# Designing a minibinder against Peptidase E

The target is Peptidase E from Flavihumibacter.

Target sequence: MAAILFKWAFISWLSWLHPFYVGVTEIQHNPAEKTLEISVKLFIDDFERALTDQYKTAVDLSNPKNPKQTEALVFQYIQNNFQLKVNGKPVQLEFVGYEKEREAAWCYIQVTGIAAVQQMELSNTLLYNVLNQQIHLIHMNVGNQRKSGKIMFPDKQFSASF

Starting binder: DEDEEEIDKLLENGDVEKLIDFLEEQVDDPDEELVEEVRKFFEDYKKNPKGRLEVFKLKMRLIRNGFDGKTVLKVFSRFLKR

Folding the sequences together gives this model.
Amino acid sequence: MAAILFKWAFISWLSWLHPFYVGVTEIQHNPAEKTLEISVKLFIDDFERALTDQYKTAVDLSNPKNPKQTEALVFQYIQNNFQLKVNGKPVQLEFVGYEKEREAAWCYIQVTGIAAVQQMELSNTLLYNVLNQQIHLIHMNVGNQRKSGKIMFPDKQFSASF
Amino acid sequence: DEDEEEIDKLLENGDVEKLIDFLEEQVDDPDEELVEEVRKFFEDYKKNPKGRLEVFKLKMRLIRNGFDGKTVLKVFSRFLKR
Repeated sequence: MAAILFKWAFISWLSWLHPFYVGVTEIQHNPAEKTLEISVKLFIDDFERALTDQYKTAVDLSNPKNPKQTEALVFQYIQNNFQLKVNGKPVQLEFVGYEKEREAAWCYIQVTGIAAVQQMELSNTLLYNVLNQQIHLIHMNVGNQRKSGKIMFPDKQFSASF
Repeated sequence: DEDEEEIDKLLENGDVEKLIDFLEEQVDDPDEELVEEVRKFFEDYKKNPKGRLEVFKLKMRLIRNGFDGKTVLKVFSRFLKR
């Protein structure tokens, strides 16, 4: 009786030790170039699992066998899980590339044709296909204003006005 | 823009050290390795142009390490236009 209850309590306690992984999204308006300049930090192991799950093929971001094919899968995944509206209108993402830094992948994205920003709305579901505890910290920088938010599974949206 | 004129003057004179000082103006304890990487980028760019990703990541690295985003973007925009 007591040994069985202790075993179940121990198993339950171990399931509470799941690490939270925080993705970071930085969005910077460049009025001189009329662009949004974006970086997205994701834990690389989770990102590889998410890509593998989504596309049913093994993905290695650290040492890809086909770098151009890997980059295309990364961008396709981002387009499906990261949507931005500026001033009420959806915008087209352009993939600049990604890099590995320690335990993270940093994705670099640009949006062109953005002369002014009065409002931004981000939908971010990156890694949700493999993680139900994913958190996204969002930083939006327009002029002298920096507005930040947190998106936690299963929520997906953050909006700010400037 | 007076910042743009100052930046343009520094670029015309080839004064990389003053350009770095301009970037560091609002940063209390800048990452010295990052600053050195940016200095070499400015010194070497004309003879060894960097691709789009390299330039983009330097800008974003500066911003996420506490450099003022408007200043970073303005400096790089004026530098690359030349």

All structures and binding outcomes here are computed predictions, and none has been tested by experiment.

## Around target Q28, W106 and N144

The first candidate makes the change G69->H in binder helix 5, where the glycine only grazes the target's Q28. Predicted affinity decreases. Histidine rests against Q28, but binder R52 and K70 lose contacts, so the added bulk may unsettle the fit.

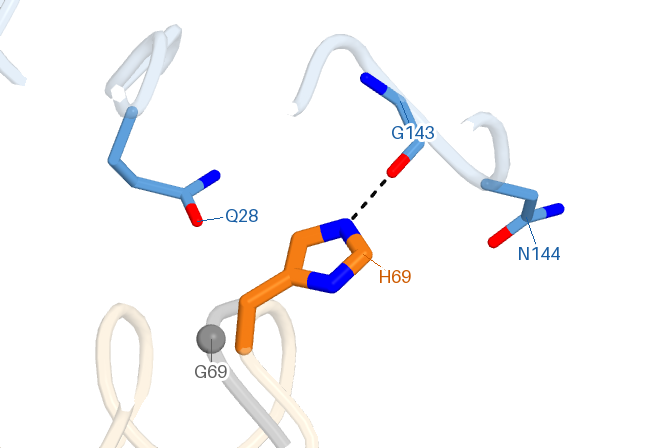
G69->H near target Q28, G143 and N144, with the old side chain gray, the new one orange and target residues blue. Only one of the repeated predictions is pictured each time, with dashes for its possible hydrogen bonds; only those that persist from model to model count as bonds in the text.

Next comes R64->K in binder helix 4. The arginine forms a salt bridge with target E101, touches W106 and hydrogen-bonds to Y108. Predicted binding is much weaker. No reliable complex emerges to explain why, but keeping the positive charge is evidently not enough.

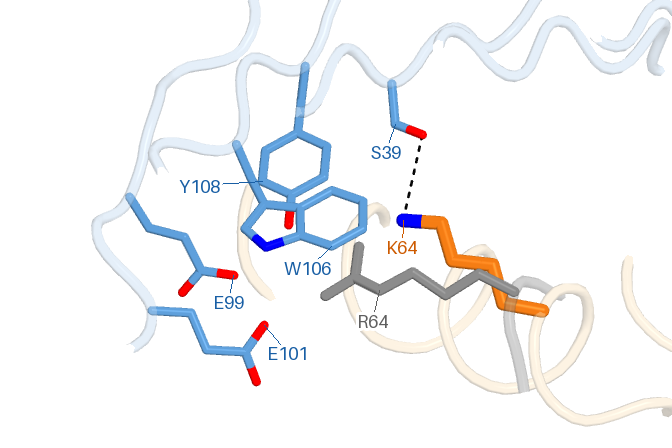
R64->K with target E101, W106 and Y108.

I63->H replaces a helix 4 isoleucine lying against target Q28. This is expected to hurt greatly. Histidine still reaches Q28, but binder R52, K70 and S77 lose contacts. A polar ring may fit here less well than a branched hydrocarbon.

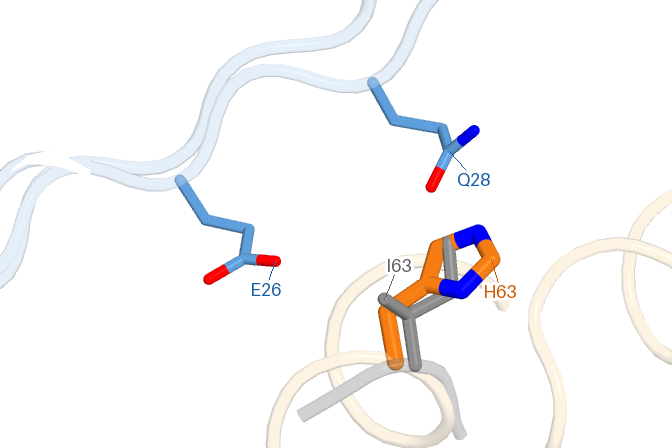
I63->H beside target E26 and Q28.

In helix 5, K70->N shortens a lysine that touches the target's G143–N144 loop and hydrogen-bonds to N144. Predicted affinity increases, and this candidate becomes the template for further changes. Asparagine keeps the bond to N144 and adds one to the G143 backbone, probably because its short amide suits the loop's polar groups.

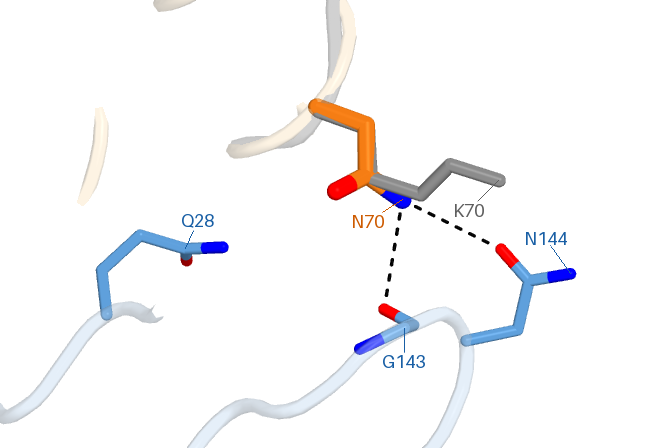
K70->N at target G143 and N144.

## The strand face and its borders

Binder F56, in helix 4, covers target E37, V96, Y108 and Q110. With F56->N, predicted binding is far weaker. Asparagine hydrogen-bonds to E37 and touches V96 but leaves Y108 and Q110. A hydrogen bond seems a poor exchange for the ring's broad surface.

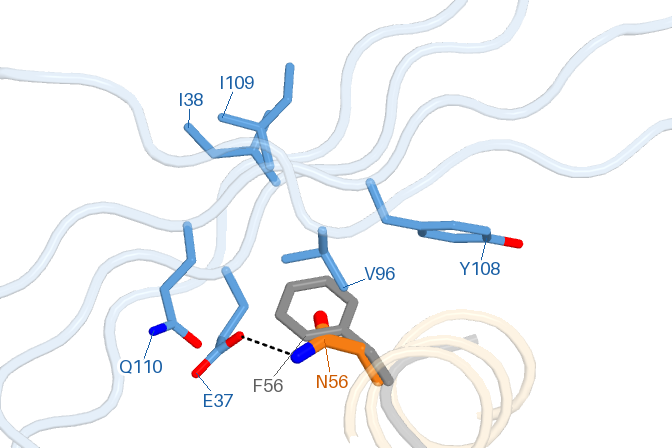
F56->N among target E37, V96, Y108 and Q110.

G69->A returns to the glycine at the fringe of target Q28. Predicted affinity is essentially unchanged, and the template stays. Alanine also just brushes Q28, suggesting that a small side chain is tolerated but adds little.

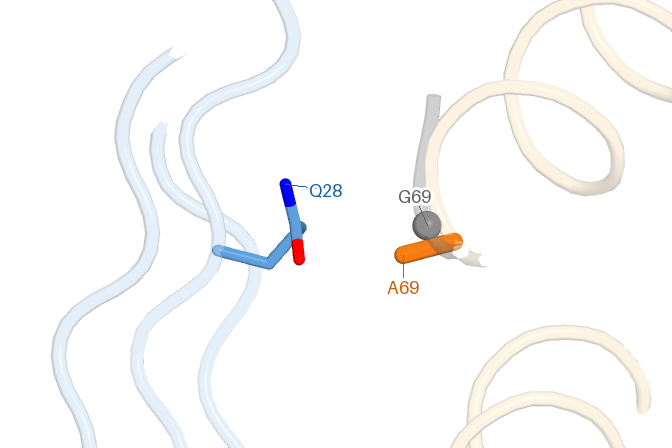
G69->A near target Q28.

The next candidate combines K59->N, M60->I and K81->G. Binder K59 pairs with target E37, M60 spans target E26, E37, I38, S39 and Y108, and K81 hardly meets target E33. Predicted affinity decreases sharply. The complex cannot be modelled with confidence, so although losing the salt bridge or methionine's reach could matter, no single change can be blamed.

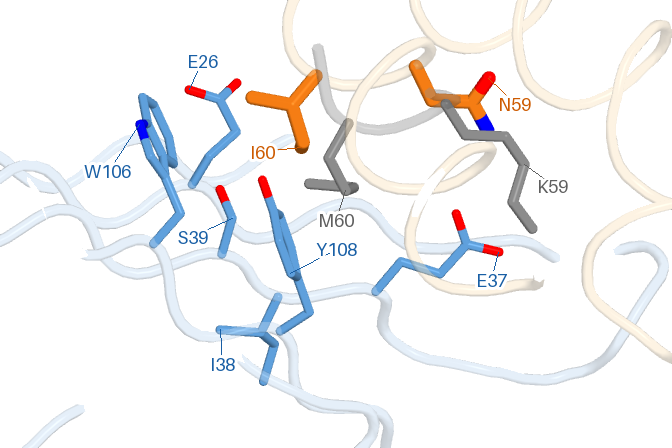
M60->I and K59->N with target E26, E37, S39 and Y108.

L53->K, R64->E and L73->N also arrive together. In the template, L53 contacts target V96, G97 and Y108; R64 contacts target E101, W106 and Y108; and L73 contacts target Q28 and N30. The set is expected to hurt. K53 hydrogen-bonds to the target's Y98 backbone, E64 pairs with target K41, and N73 bonds to target Q28 and the H29 backbone. However, binder E54 now sits near the like-charged target E99, and binder S77 loses its bond to target E33. These costs may outweigh the gains, though the individual changes cannot be judged.

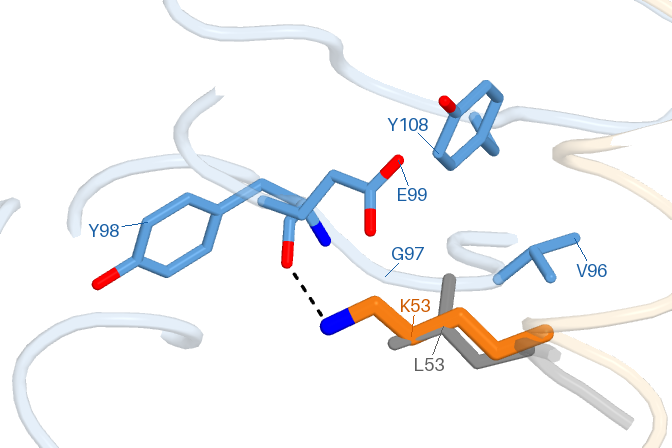
L53->K along target V96 to E99 and Y108.

K57->Y exchanges a helix 4 lysine that lies on target Y108 and forms a salt bridge with E99. Predicted binding is much weaker. Tyrosine retains only Y108, and binder R52 and L53 lose contacts too. The ring may be too bulky or rigid for this spot.

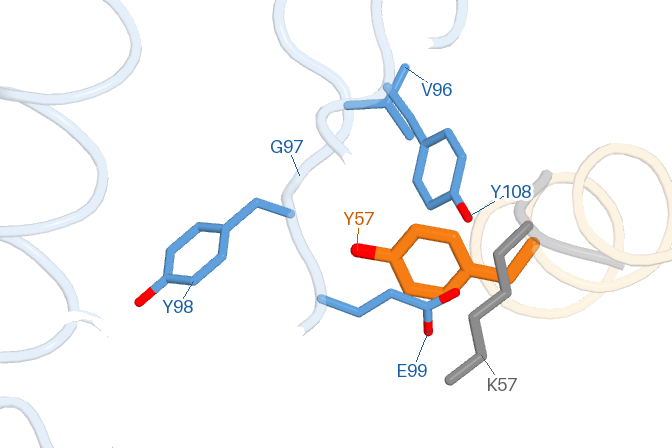
K57->Y beside target E99 and Y108.

Now consider R52->K, L53->K and M60->F. Binder R52 engages target E94, V96 and Q110, L53 lies over target V96, G97 and Y108, and M60 spans the strands from target E26 to Y108. Predicted affinity increases, and all three changes enter the template. K52 gives up E94 but keeps V96 and Q110, K53 bonds to the target's Y98 backbone, and F60 covers the same residues as methionine. The backbone bond and a firmer aromatic surface may both contribute, but neither is tested alone.

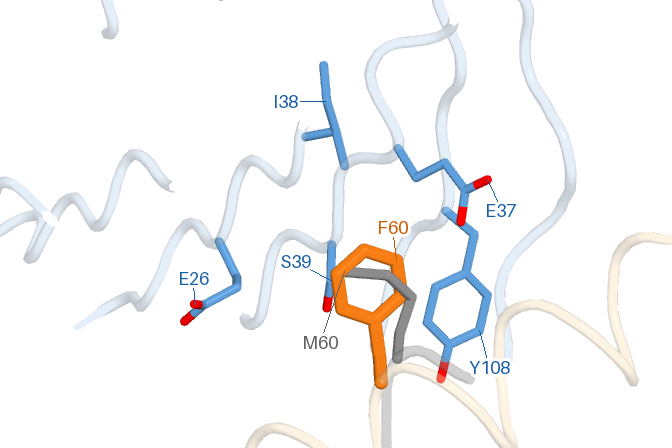
M60->F over target E26, E37, I38, S39 and Y108.

In helix 5, S77->N replaces a serine hydrogen-bonded to target E33. Predicted binding stays about level, so serine is kept. Asparagine bonds to target N30 and touches A32, apparently trading one loop contact for another of similar worth.

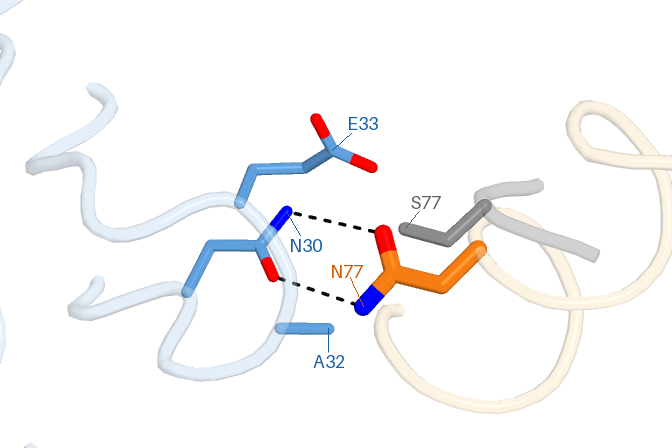
S77->N by target N30, A32 and E33.

Another candidate carries K53->L, F56->Q and K59->L. These remove the lysine bonded to the target's Y98 backbone, the ring over target V96 and Y108, and the salt-bridge partner of target E37. This is expected to hurt severely. No dependable binding arrangement is found. Losing the ring is a plausible cause, given F56->N, but the other changes may share the blame.

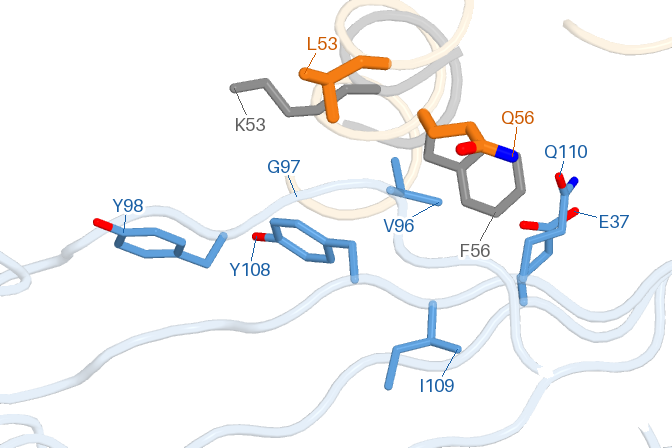
F56->Q and K53->L with target E37, V96, Y98 and Y108.

K53->M, F60->Y and L73->N alter the same lysine, the ring over target E37 to S39, and a leucine touching target N30. Predicted affinity decreases. M53 spreads along target V96 to E99 without the backbone bond, Y60 bonds to the target's E37 backbone, and N73 makes only glancing contacts. Binder K57 also loses its hold on target E99 and Y108. Which change costs most is unresolved.

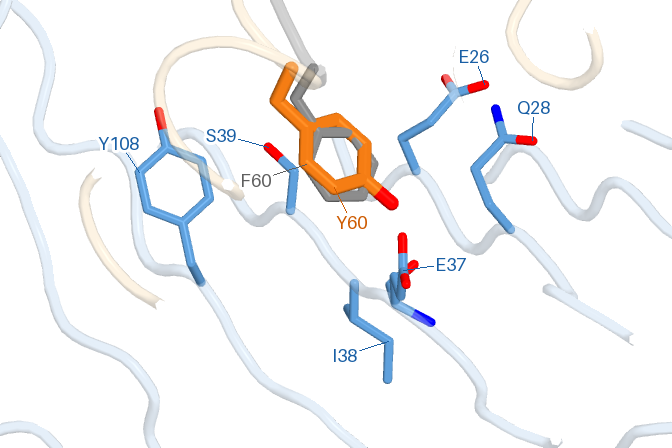
F60->Y among target E26, Q28, E37 and Y108.

F56->L puts an aliphatic side chain in place of the ring contacting target E37, V96, Y108 and Q110. Predicted binding is far weaker. Leucine reaches only V96 and Q110, and binder K52 and K53 lose contacts. Hydrophobicity alone seems insufficient without the ring's size and flat shape.

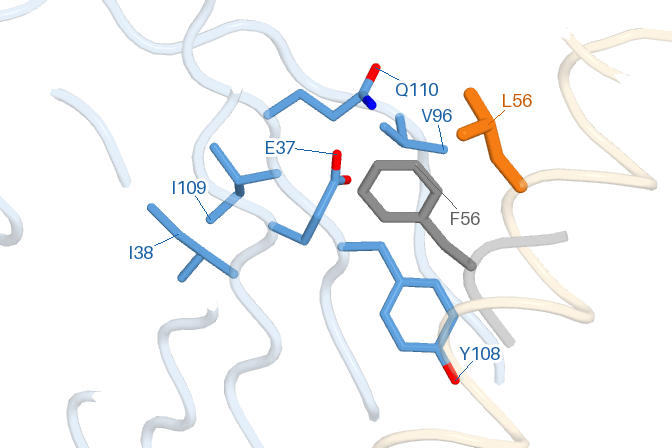
F56->L with target E37, V96, Y108 and Q110.

## The charged patch and the polar rim

R64->E, now on its own, reverses the charge of a residue that pairs with target E101 and touches W106. It is expected to help, and the template takes it up. Glutamate stays on W106 and forms a salt bridge with target K41, while binder F60 gains target Q28. These gains apparently outweigh the nearby negative E101 and the lost salt bridge between binder K57 and target E99. A change from an unfavorable combination can therefore deserve a separate test.

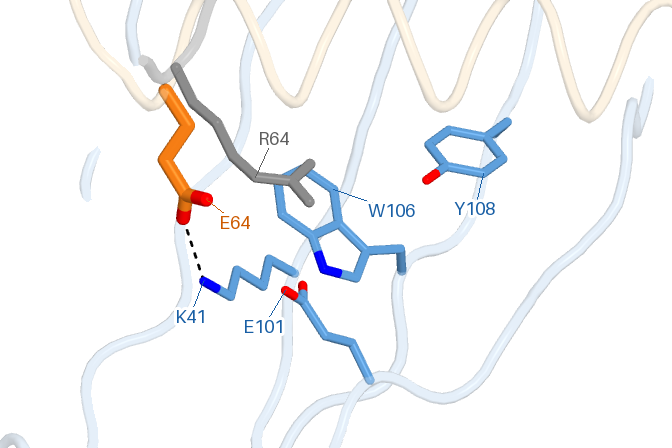
R64->E among target K41, E101, W106 and Y108.

S77->N is tried on this template, where the serine hydrogen-bonds to target N30. Predicted affinity holds roughly steady, and serine remains. Asparagine makes the same bond, so either small polar residue seems adequate.

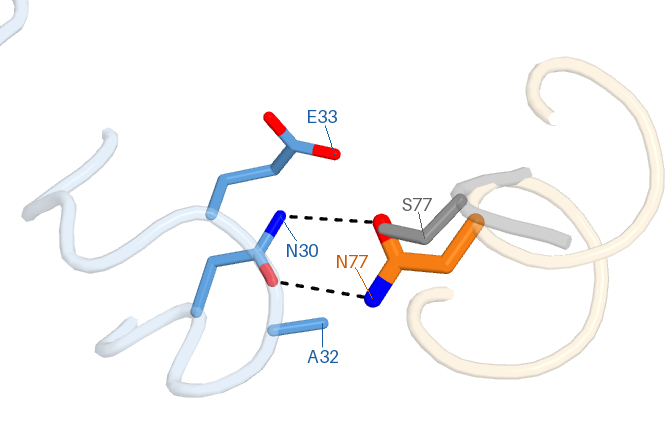
S77->N near target N30, A32 and E33.

F56->M, R61->K and L80->M change the ring over target V96 and Y108, an arginine that pairs with target E99 and touches E101, and a leucine with no lasting target contact. Predicted binding is weaker. M56 misses target Q110, K61 pairs with target E101, and M80 stays unengaged. Binder N70 and S77 each lose a hydrogen bond. The result fits a preference for phenylalanine at 56 without isolating it.

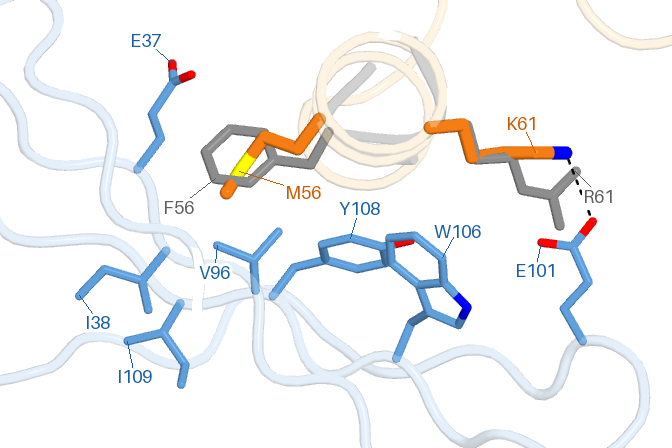
F56->M and R61->K with target E37, V96, E101 and Y108.

I63->L moves the branch point of a side chain resting on target E26 and Q28. Predicted affinity decreases. Leucine keeps E26, but both it and binder F60 lose Q28, and new helix 5 contacts do not appear to compensate. As with histidine, shape probably matters.

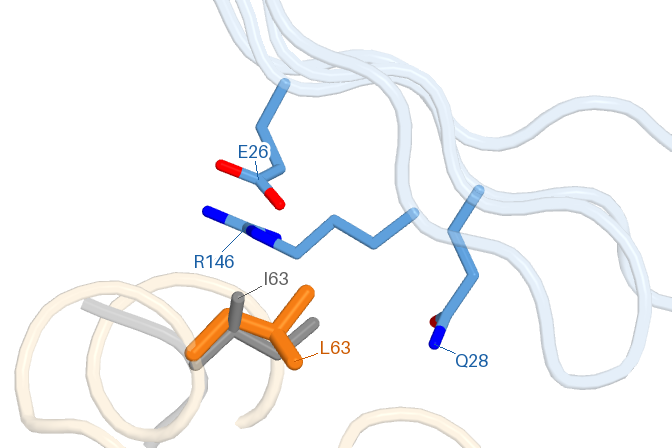
I63->L beside target E26, Q28 and R146.

## What this target wants from a binder

The best design carries R52->K, L53->K, M60->F, R64->E and K70->N. Its interface is modelled with confidence, and its predicted binding is far stronger than that of the starting binder.

Final binder: DEDEEEIDKLLENGDVEKLIDFLEEQVDDPDEELVEEVRKFFEDYKKNPKGKKEVFKLKFRLIENGFDGNTVLKVFSRFLKR

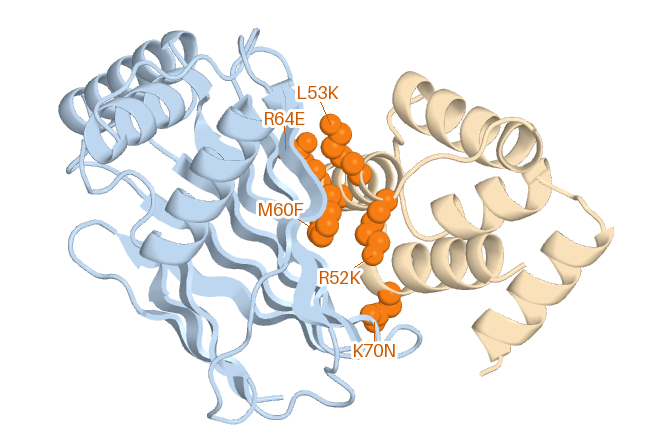
The final complex, with the target pale blue, the binder pale orange and the side chains that differ from the start as orange spheres.

The predictions favor a helix 4 that lays nonpolar side chains across the target's strands: phenylalanine at 56 over V96 and Y108, isoleucine at 63 against E26 and Q28, and phenylalanine at 60 between them. Support for F60, as for K52 and K53, comes only from combined changes.

Around this core, the favored binder residues match particular polar partners. K52 bonds to target Q110 and K53 to the Y98 backbone, K57 lies along target E99 and Y108, K59 and R61 pair with target E37 and E99, and E64 pairs with target K41. In helix 5, the models favor asparagine at 70 for the target's G143–N144 loop, and accept glycine or alanine at 69 and serine or asparagine at 77.

The predictions argue against smaller or polar replacements for F56, histidine or leucine at 63, tyrosine at 57, lysine at 64 and histidine at 69. They also caution against adding a hydrogen bond at the expense of a well-fitted nonpolar surface.